# Mutations in a minibinder against a phage head morphogenesis domain-containing protein

The target is a phage head morphogenesis domain-containing protein from Mycobacteriaceae.

Target sequence: MTVLIREYQAATEHLAVATRNHALGLWTAHTDGDLAEEIAGDLIAQSINVGIAKAVTLADQWLSRQIEHATRQPTPTIGITPKDHFPRLRKAMSSIFRRHREQPDAETNKPEMQIGRTAHSEPLEAAQQATTEAMQKHPLIQGWVREFDADPCQLCTWWARDGRIWPADHPMPTHKGCNCSQRIVVAEHIKETSYTRRLHRAQAPNGTRPPREGEQ

Starting binder sequence: MDISKFGFDEDDREIAQALYEQYEQEIEDEIDYFAQGGSMGETFEDNMELFRDMAKDLLDVEEEDDPDLYRRLQAFVKEATEYFRKLLERLR

Predicted structure:
Amino acid sequence: MTVLIREYQAATEHLAVATRNHALGLWTAHTDGDLAEEIAGDLIAQSINVGIAKAVTLADQWLSRQIEHATRQPTPTIGITPKDHFPRLRKAMSSIFRRHREQPDAETNKPEMQIGRTAHSEPLEAAQQATTEAMQKHPLIQGWVREFDADPCQLCTWWARDGRIWPADHPMPTHKGCNCSQRIVVAEHIKETSYTRRLHRAQAPNGTRPPREGEQ
Amino acid sequence: MDISKFGFDEDDREIAQALYEQYEQEIEDEIDYFAQGGSMGETFEDNMELFRDMAKDLLDVEEEDDPDLYRRLQAFVKEATEYFRKLLERLR
């Protein structure tokens, strides 16, 4: 299991770095005068959207491999379809470019940092979200444990709660640039969270709440 | 924002401060990202709901077990949400 998780985290980090480097290369091409602003913004947004799609594929495949490892049964991927984020990303890039052009001396004018962080973090967040979505579609997966990336911050260390097993439909708390991952667990006694209780209450017919743990 | 007014003990204050500072930094660094809900296209309100859930999970508090700490957590989240909303509006 540990080798599998390390391979996955290396793949997602490599993808995040590659996506960032490509986006920053397009920014540099713009500042060198080789690309018009609108074209550069569109190409950056498209590059990040592709990185997101690749990250979703990695997450879906990695989850399948985790299940195969746990059950010793061949497990096909769920086939999580990446959503098209181009319109949102294009709008974000347009705003960054506009601020750079219109407010060159503002403290908030940090285009290289903003583009780089978006391009690096979007694939990582997409992989994490796709993992959560895919876990909810597998009846064998009832929980997960946080697996640290190579350099976890203090918040990530606190969020691990000494190896707490979280419910499968509880999203993993993260921060920008976090590459922590979810390791699946076949549930035994997973304590529900306030988030999952609220989610299940909203899904209950006629507004009836689901039973709490230990209720009859 | 000064979180000392919420009366957290030293360990809880350190946690609340770290989470608050992370969100403040992310808003300042990625204004349009937060305005448009991050990678999932979430609203600002969705992001603040996640902030609340993360704070509660991190402090590990339930109303039935410690109603006073839970009340202080709710006050912290409410005021932080208002501060983040104003910060985002000022930077946009």

All structures and binding outcomes here are computed predictions, not measurements.

## Ile15Asn

Under Ile15Asn, predicted binding to the target is far worse. In the starting design, our first parent, Ile15 on helix 1 rests against the target's Trp158. The mutant cannot be placed on the target with confidence. Asparagine is short and polar, so it probably offers too little hydrocarbon to cover the indole ring. The parent stays.

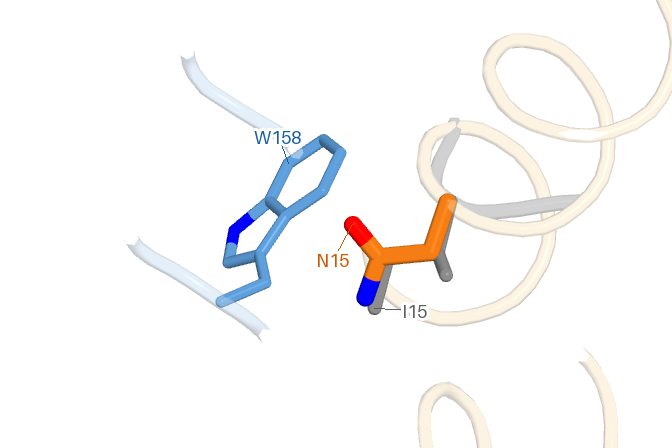
Ile15Asn beside target Trp158, with the mutant laid onto the parent's pose, the old side chain in gray, the new one in orange and the target in blue. Throughout, dashed lines are the polar contacts of just the one model drawn; the text follows the consensus of the predictions, so the two can differ.

## Asp57Tyr and Leu58Phe

The Asp57Tyr/Leu58Phe mutant's predicted affinity decreases sharply. On the parent's helix 3, Asp57 lies against target Trp166 and hydrogen-bonds to target His170 and, through its backbone, Arg161. Leu58 fits against target Trp158 and Trp159. No reliable pose emerges for the mutant. The larger rings may crowd this patch, though neither can be blamed alone, and both are dropped.

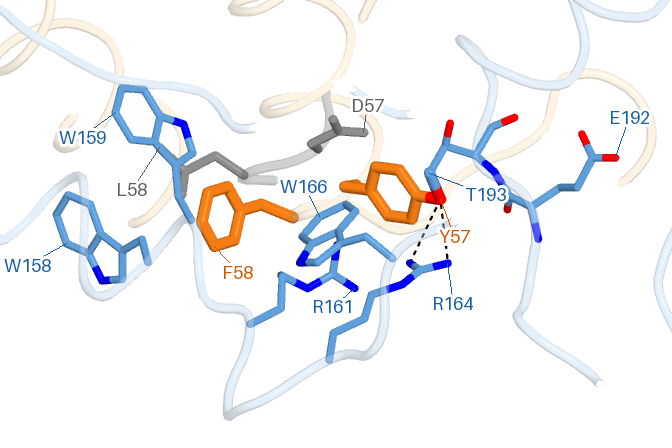
Asp57Tyr and Leu58Phe among target residues including Trp158, Trp159, Arg161 and Trp166.

## Gly38Trp

After Gly38Trp, the binder is predicted to hold the target more tightly than the parent does. Gly38, in a binder loop, makes a backbone hydrogen bond to target Arg88. Tryptophan instead lies against target Lys176, and a broad ring on lysine's hydrocarbon stem is a plausible source of the gain. Helix 3 contacts also shift, with binder Met54 gaining a backbone hydrogen bond to target Trp159, so the benefit could be indirect. This mutant becomes the parent.

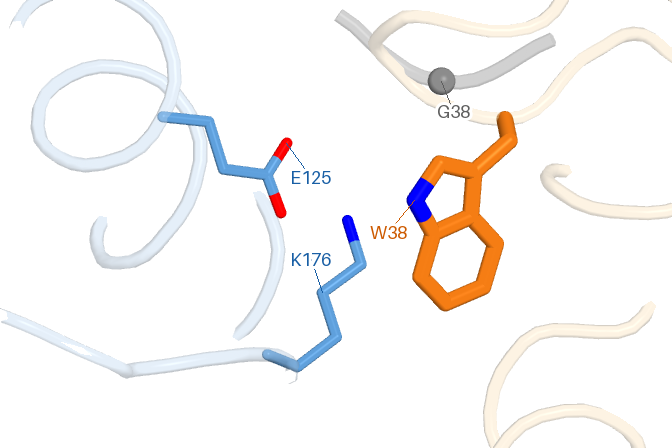
Gly38Trp with target Glu125 and Lys176.

## Met40Ser

Under Met40Ser, modelled binding is essentially unaffected. The binder's loop methionine leans on target Gln129, whereas the small serine only grazes target Arg88. The methionine contact seems to contribute little in this parent, which is retained.

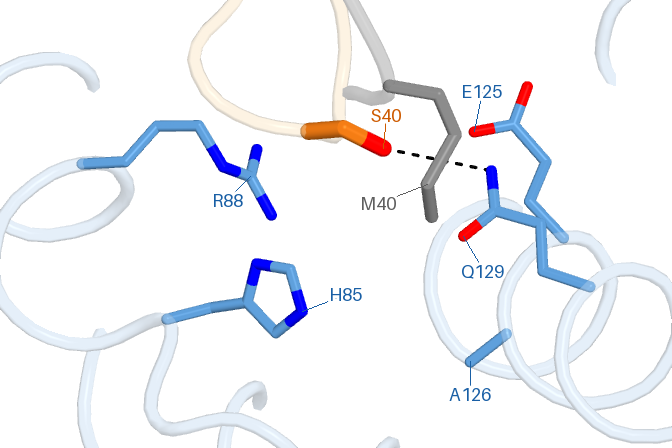
Met40Ser near target His85, Arg88, Glu125, Ala126 and Gln129.

## Gln22Ser

The Gln22Ser mutant's computed affinity is maintained. Gln22 on binder helix 1 sits against target Leu155 and His175, which the shorter serine scarcely reaches. A residue can apparently lie in the interface without bearing much of the load. The parent keeps glutamine.

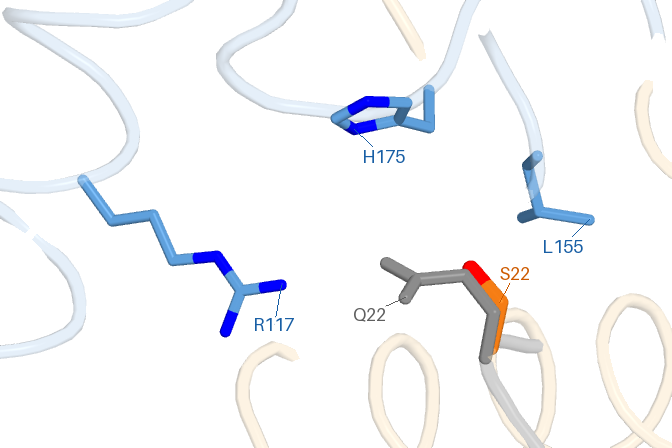
Gln22Ser with target Arg117, Leu155 and His175.

## Asp29Lys and Ile31Gln

After Asp29Lys and Ile31Gln, the binder is expected to hold on far more loosely than the parent. Asp29, late in helix 1, forms salt bridges with target Lys110 and Arg117, while Ile31 on helix 2 touches target Thr108. The mutant has no dependable pose. Placing lysine between positive residues is a likely cause, but the polar glutamine may contribute too. Neither is kept.

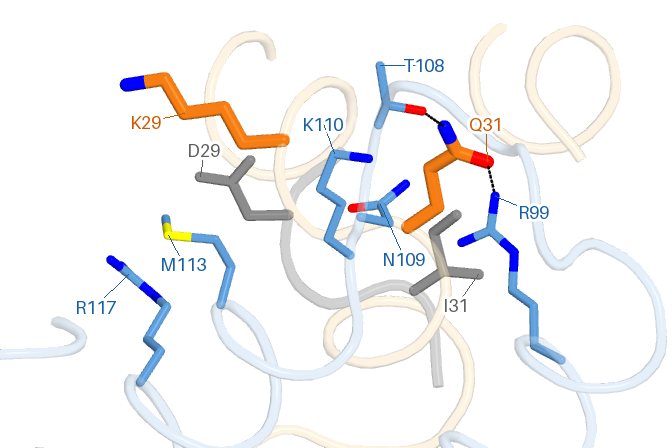
Asp29Lys and Ile31Gln near target Thr108, Lys110, Met113 and Arg117.

## Asp32Thr and Asp53Lys

With Asp32Thr and Asp53Lys, predicted binding is worse. Asp32 on binder helix 2 pairs with target Arg99 and hydrogen-bonds to target Ser95; threonine only brushes them. Asp53 on helix 3 pairs with target Arg198; lysine finds no stable partner. Binder Trp38 also leaves target Lys176 for Ala92. Poorer charge matching may explain the decline, although the two mutations' shares cannot be separated. The parent stands.

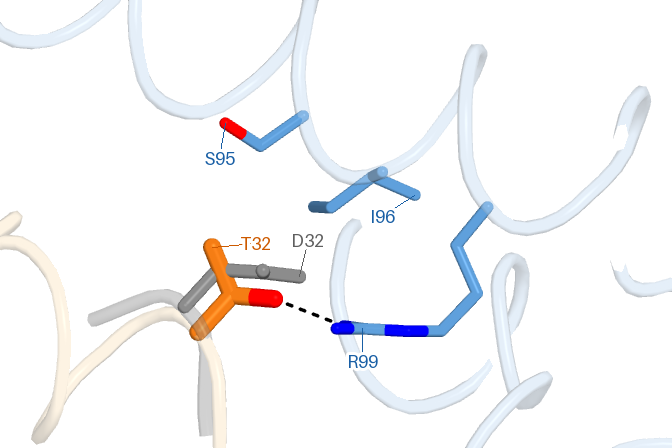
Asp32Thr with target Ser95, Ile96 and Arg99.

## Glu62Val

The Glu62Val mutant's predicted affinity falls steeply. From the loop after binder helix 3, Glu62 touches target Thr193 and hydrogen-bonds to the backbone of target Ser194. With valine, the binder's placement becomes uncertain. Its side chain cannot accept a hydrogen bond, which suggests that a polar anchor has been lost. Glutamate stays.

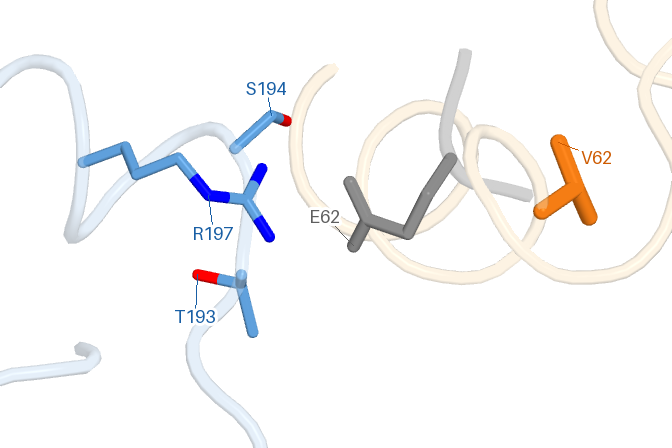
Glu62Val laid onto the parent's pose, beside target Thr193, Ser194 and Arg197.

## Ile31Pro and Ser39Arg

After Ile31Pro and Ser39Arg, the binder's modelled grip is tighter than the parent's. Proline preserves the contact with target Thr108 and sits at the start of helix 2, where helices readily tolerate its ring. In the binder's following loop, Ser39 hydrogen-bonds to target Glu122 and Glu125. Arginine instead forms a salt bridge with Glu125 and a hydrogen bond to target Thr174. Its charge and reach seem suited to this acidic spot, but either mutation could supply the gain. Both enter the new parent.

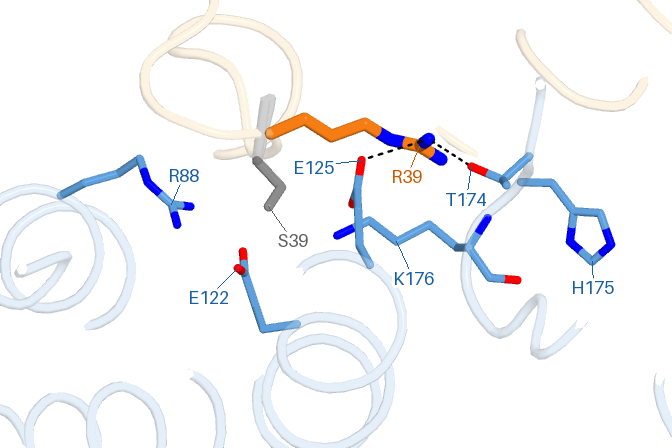
Ser39Arg among target residues including Glu122, Glu125 and Thr174.

## Asp57Ile and Asp60Tyr

Under Asp57Ile and Asp60Tyr, computed binding is far worse. Binder Asp57 hydrogen-bonds to target His170, and Asp60, in the next loop, lies against target Arg161 and pairs with target Arg164. The mutant yields no trustworthy pose. Removing both carboxylates probably deprives this patch of polar partners. Asp57 is again involved in a large loss, though again alongside another mutation. The pair is discarded.

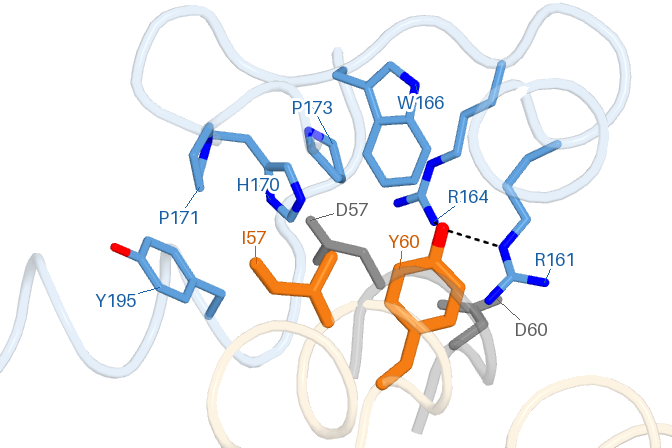
Asp57Ile and Asp60Tyr near target Arg161, Arg164, Trp166 and His170.

## Glu62Lys

The Glu62Lys mutant's predicted affinity decreases. In this parent, Glu62 hydrogen-bonds to both the backbone and side chain of target Ser194 and forms a salt bridge with target Arg197. Lysine makes no lasting contact. Since valine and lysine each do harm alone, the site appears to want a negatively charged hydrogen-bond acceptor. The parent is unchanged.

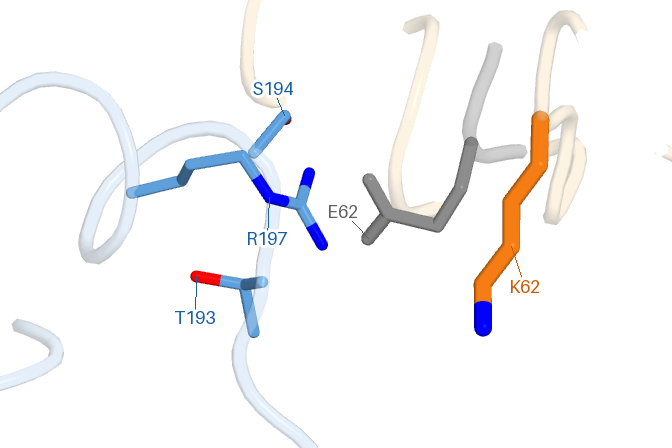
Glu62Lys with target Thr193, Ser194 and Arg197.

## Ile15Lys and Met54Tyr

After Ile15Lys and Met54Tyr, the binder is predicted to hold on more tightly than the parent. On helix 3, Tyr54 retains methionine's packing and backbone hydrogen bond with target Trp159 and adds contact with target Pro173. Aromatic rings often sit well against proline.

Binder Lys15 still covers target Trp158, despite approaching the like-charged target Arg161. Its long hydrocarbon stem may stand in for isoleucine in a way asparagine cannot. Neither mutation is tested alone, so the credit goes to the pair, and this mutant becomes the parent.

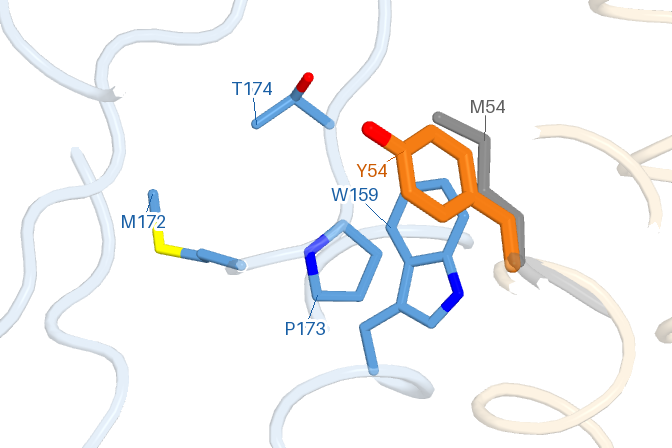
Met54Tyr with target Trp159, Met172, Pro173 and Thr174.

## Arg92Gln

Under Arg92Gln, predicted binding is about the same. The binder's terminal arginine only skims target Arg99 and Gln103, and glutamine skims just Arg99, so there seems little to lose. A hydrogen bond from binder Gln36 to target Ser95 also disappears without evident cost. The mutation is not adopted.

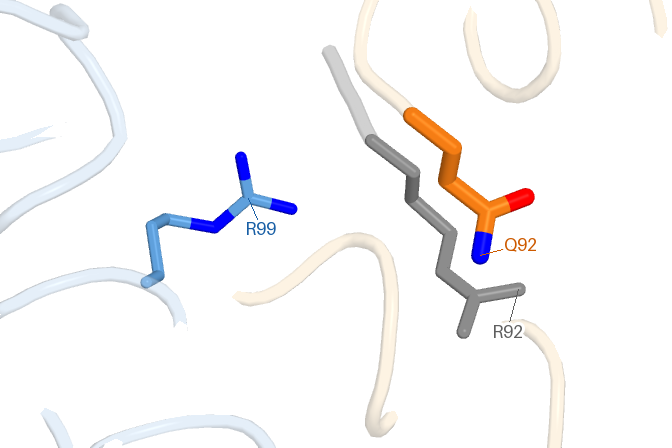
Arg92Gln beside target Arg99.

## Gln36Tyr and Arg92Gln

The Gln36Tyr/Arg92Gln mutant's modelled affinity is maintained. On binder helix 2, tyrosine keeps the contact with target Lys91 but gives up the hydrogen bond to target Ser95, while Gln92 remains peripheral. Binder Arg39 also loses its hydrogen bonds to target Thr174, hinting that they are dispensable. The parent stays.

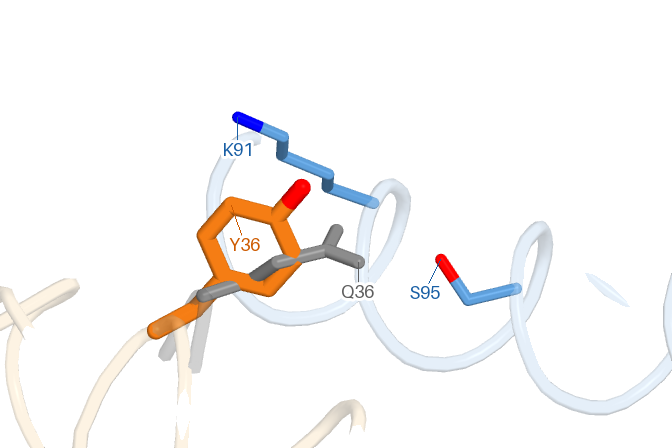
Gln36Tyr with target Lys91 and Ser95.

## Glu14Ile and Glu28Gln

After Glu14Ile and Glu28Gln, the binder is expected to hold on about as tightly as the parent. Both sit on helix 1. Isoleucine meets target Trp158 as glutamate does, and position 28 hardly reaches target Thr108 with either side chain. Extra hydrophobicity at position 14 brings no evident benefit in this pairing, and neither mutation is kept.

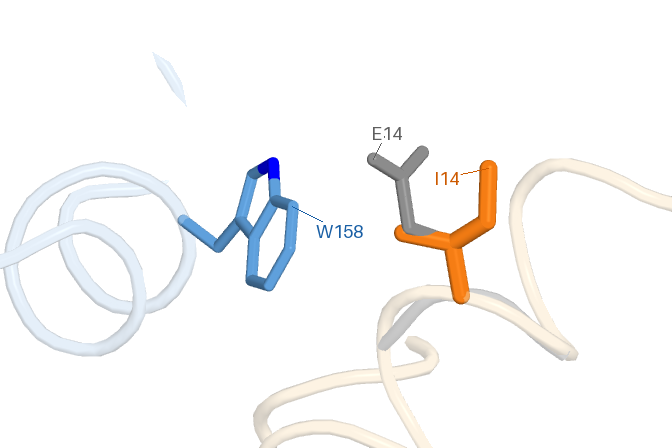
Glu14Ile beside target Trp158.

## Trp38Gly

Under Trp38Gly, computed binding is essentially unaffected. Restoring glycine to the binder loop removes the ring from target Lys176 and leaves only a faint contact with target Arg88. The contacts do not explain why tryptophan helps earlier yet is dispensable now. Mutations acquired since, perhaps the neighbouring Arg39, may compensate: a residue's value can depend on its background. The parent retains Trp38.

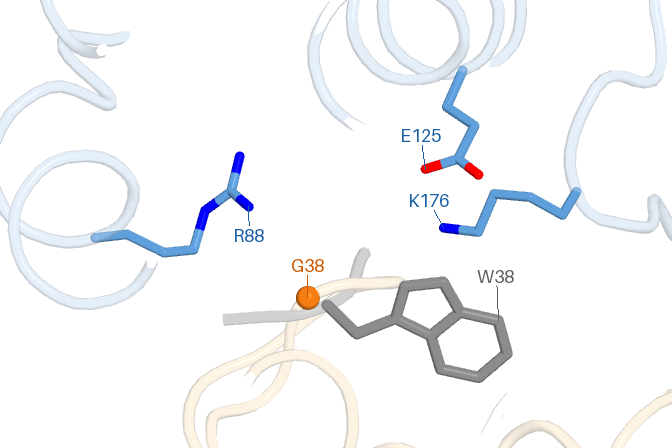
Trp38Gly with target Arg88, Glu125 and Lys176.

## Glu26Val and Asp53Leu

The Glu26Val/Asp53Leu mutant's predicted affinity holds steady. On binder helix 1, valine loses glutamate's hydrogen bond to the backbone of target Lys176. On helix 3, leucine gives up the salt bridge to target Arg198, but stays against target Tyr195 and reaches target Pro171. Nonpolar packing may offset the polar losses, and position 53 apparently need not be acidic. Neither mutation is carried forward.

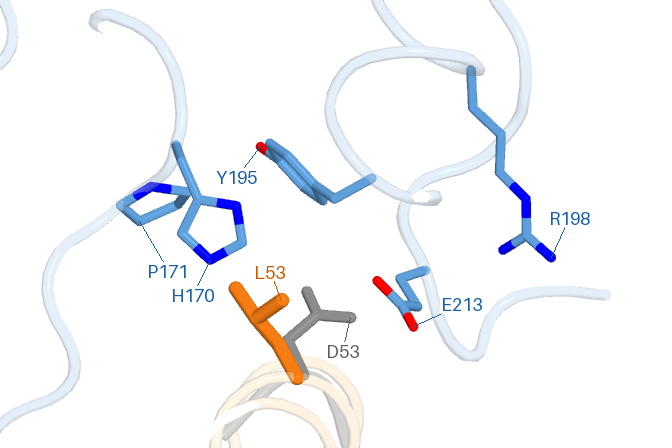
Asp53Leu near target His170, Pro171, Tyr195 and Arg198.

## Arg92Tyr

After Arg92Tyr, the binder's predicted hold roughly matches the parent's. Like arginine, the terminal tyrosine stays at the rim, only glancing off target Ser95 and Arg99. Elsewhere, binder Trp38 gains contacts with target Ala92 and Ile96, while binder Tyr33 loses those with target Thr118 and Glu122. The parent is kept.

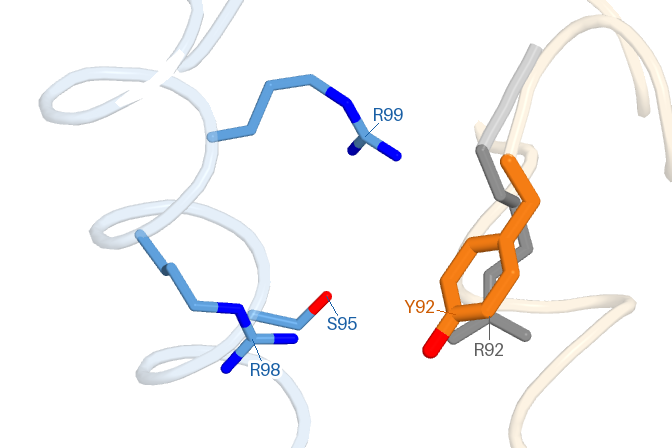
Arg92Tyr with target Ser95, Arg98 and Arg99.

## The best design and what the target wants

The best design is the parent established by Ile15Lys and Met54Tyr, which also carries Ile31Pro, Gly38Trp and Ser39Arg. Its predicted binding is far better than the starting design's, and its interface is modelled with confidence.

Final sequence: MDISKFGFDEDDREKAQALYEQYEQEIEDEPDYFAQGWRMGETFEDNMELFRDYAKDLLDVEEEDDPDLYRRLQAFVKEATEYFRKLLERLR

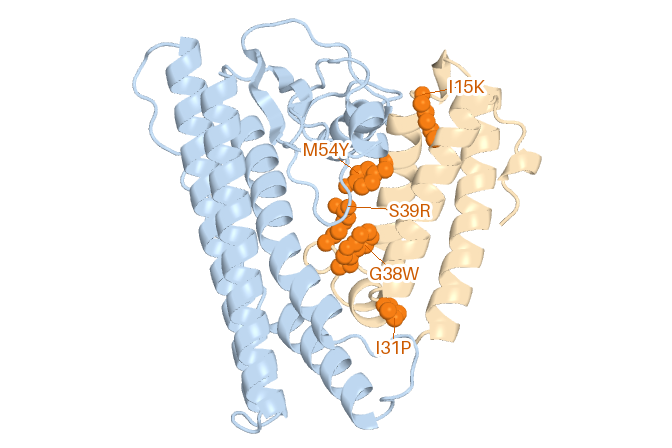
The whole final complex, with the target in pale blue, the binder in pale orange and side chains that differ from the start as orange spheres.

The predictions favor hydrocarbon cover for the target's Leu155, Trp158 and Trp159, supplied by binder positions 15, 18, 19, 54 and 58. Position 15 accepts isoleucine or, alongside Tyr54, lysine. The favored arrangement has leucine at 58 and tyrosine at 54, reaching target Pro173.

They also favor acidic side chains facing the target's basic and polar groups. The evidence is clearest for binder Glu62, near target Ser194 and Arg197. Binder Asp29, Asp32, Asp57 and Asp60 look worth keeping too, although their support comes from double mutants. Near the target's acidic Glu125 the preference appears to reverse, with binder Arg39 favored together with Pro31. Tryptophan at binder position 38 helps in one background and is optional in another.

Binder positions 14, 22, 26, 28, 36, 40 and 92 tolerate the substitutions tried without predicted gain, as does position 53 with leucine. The changes to avoid, on these predictions, are a short polar residue at 15, loss of the acid at 62, paired aromatic rings at 57 and 58, and probably lysine in place of an acid that faces a target arginine.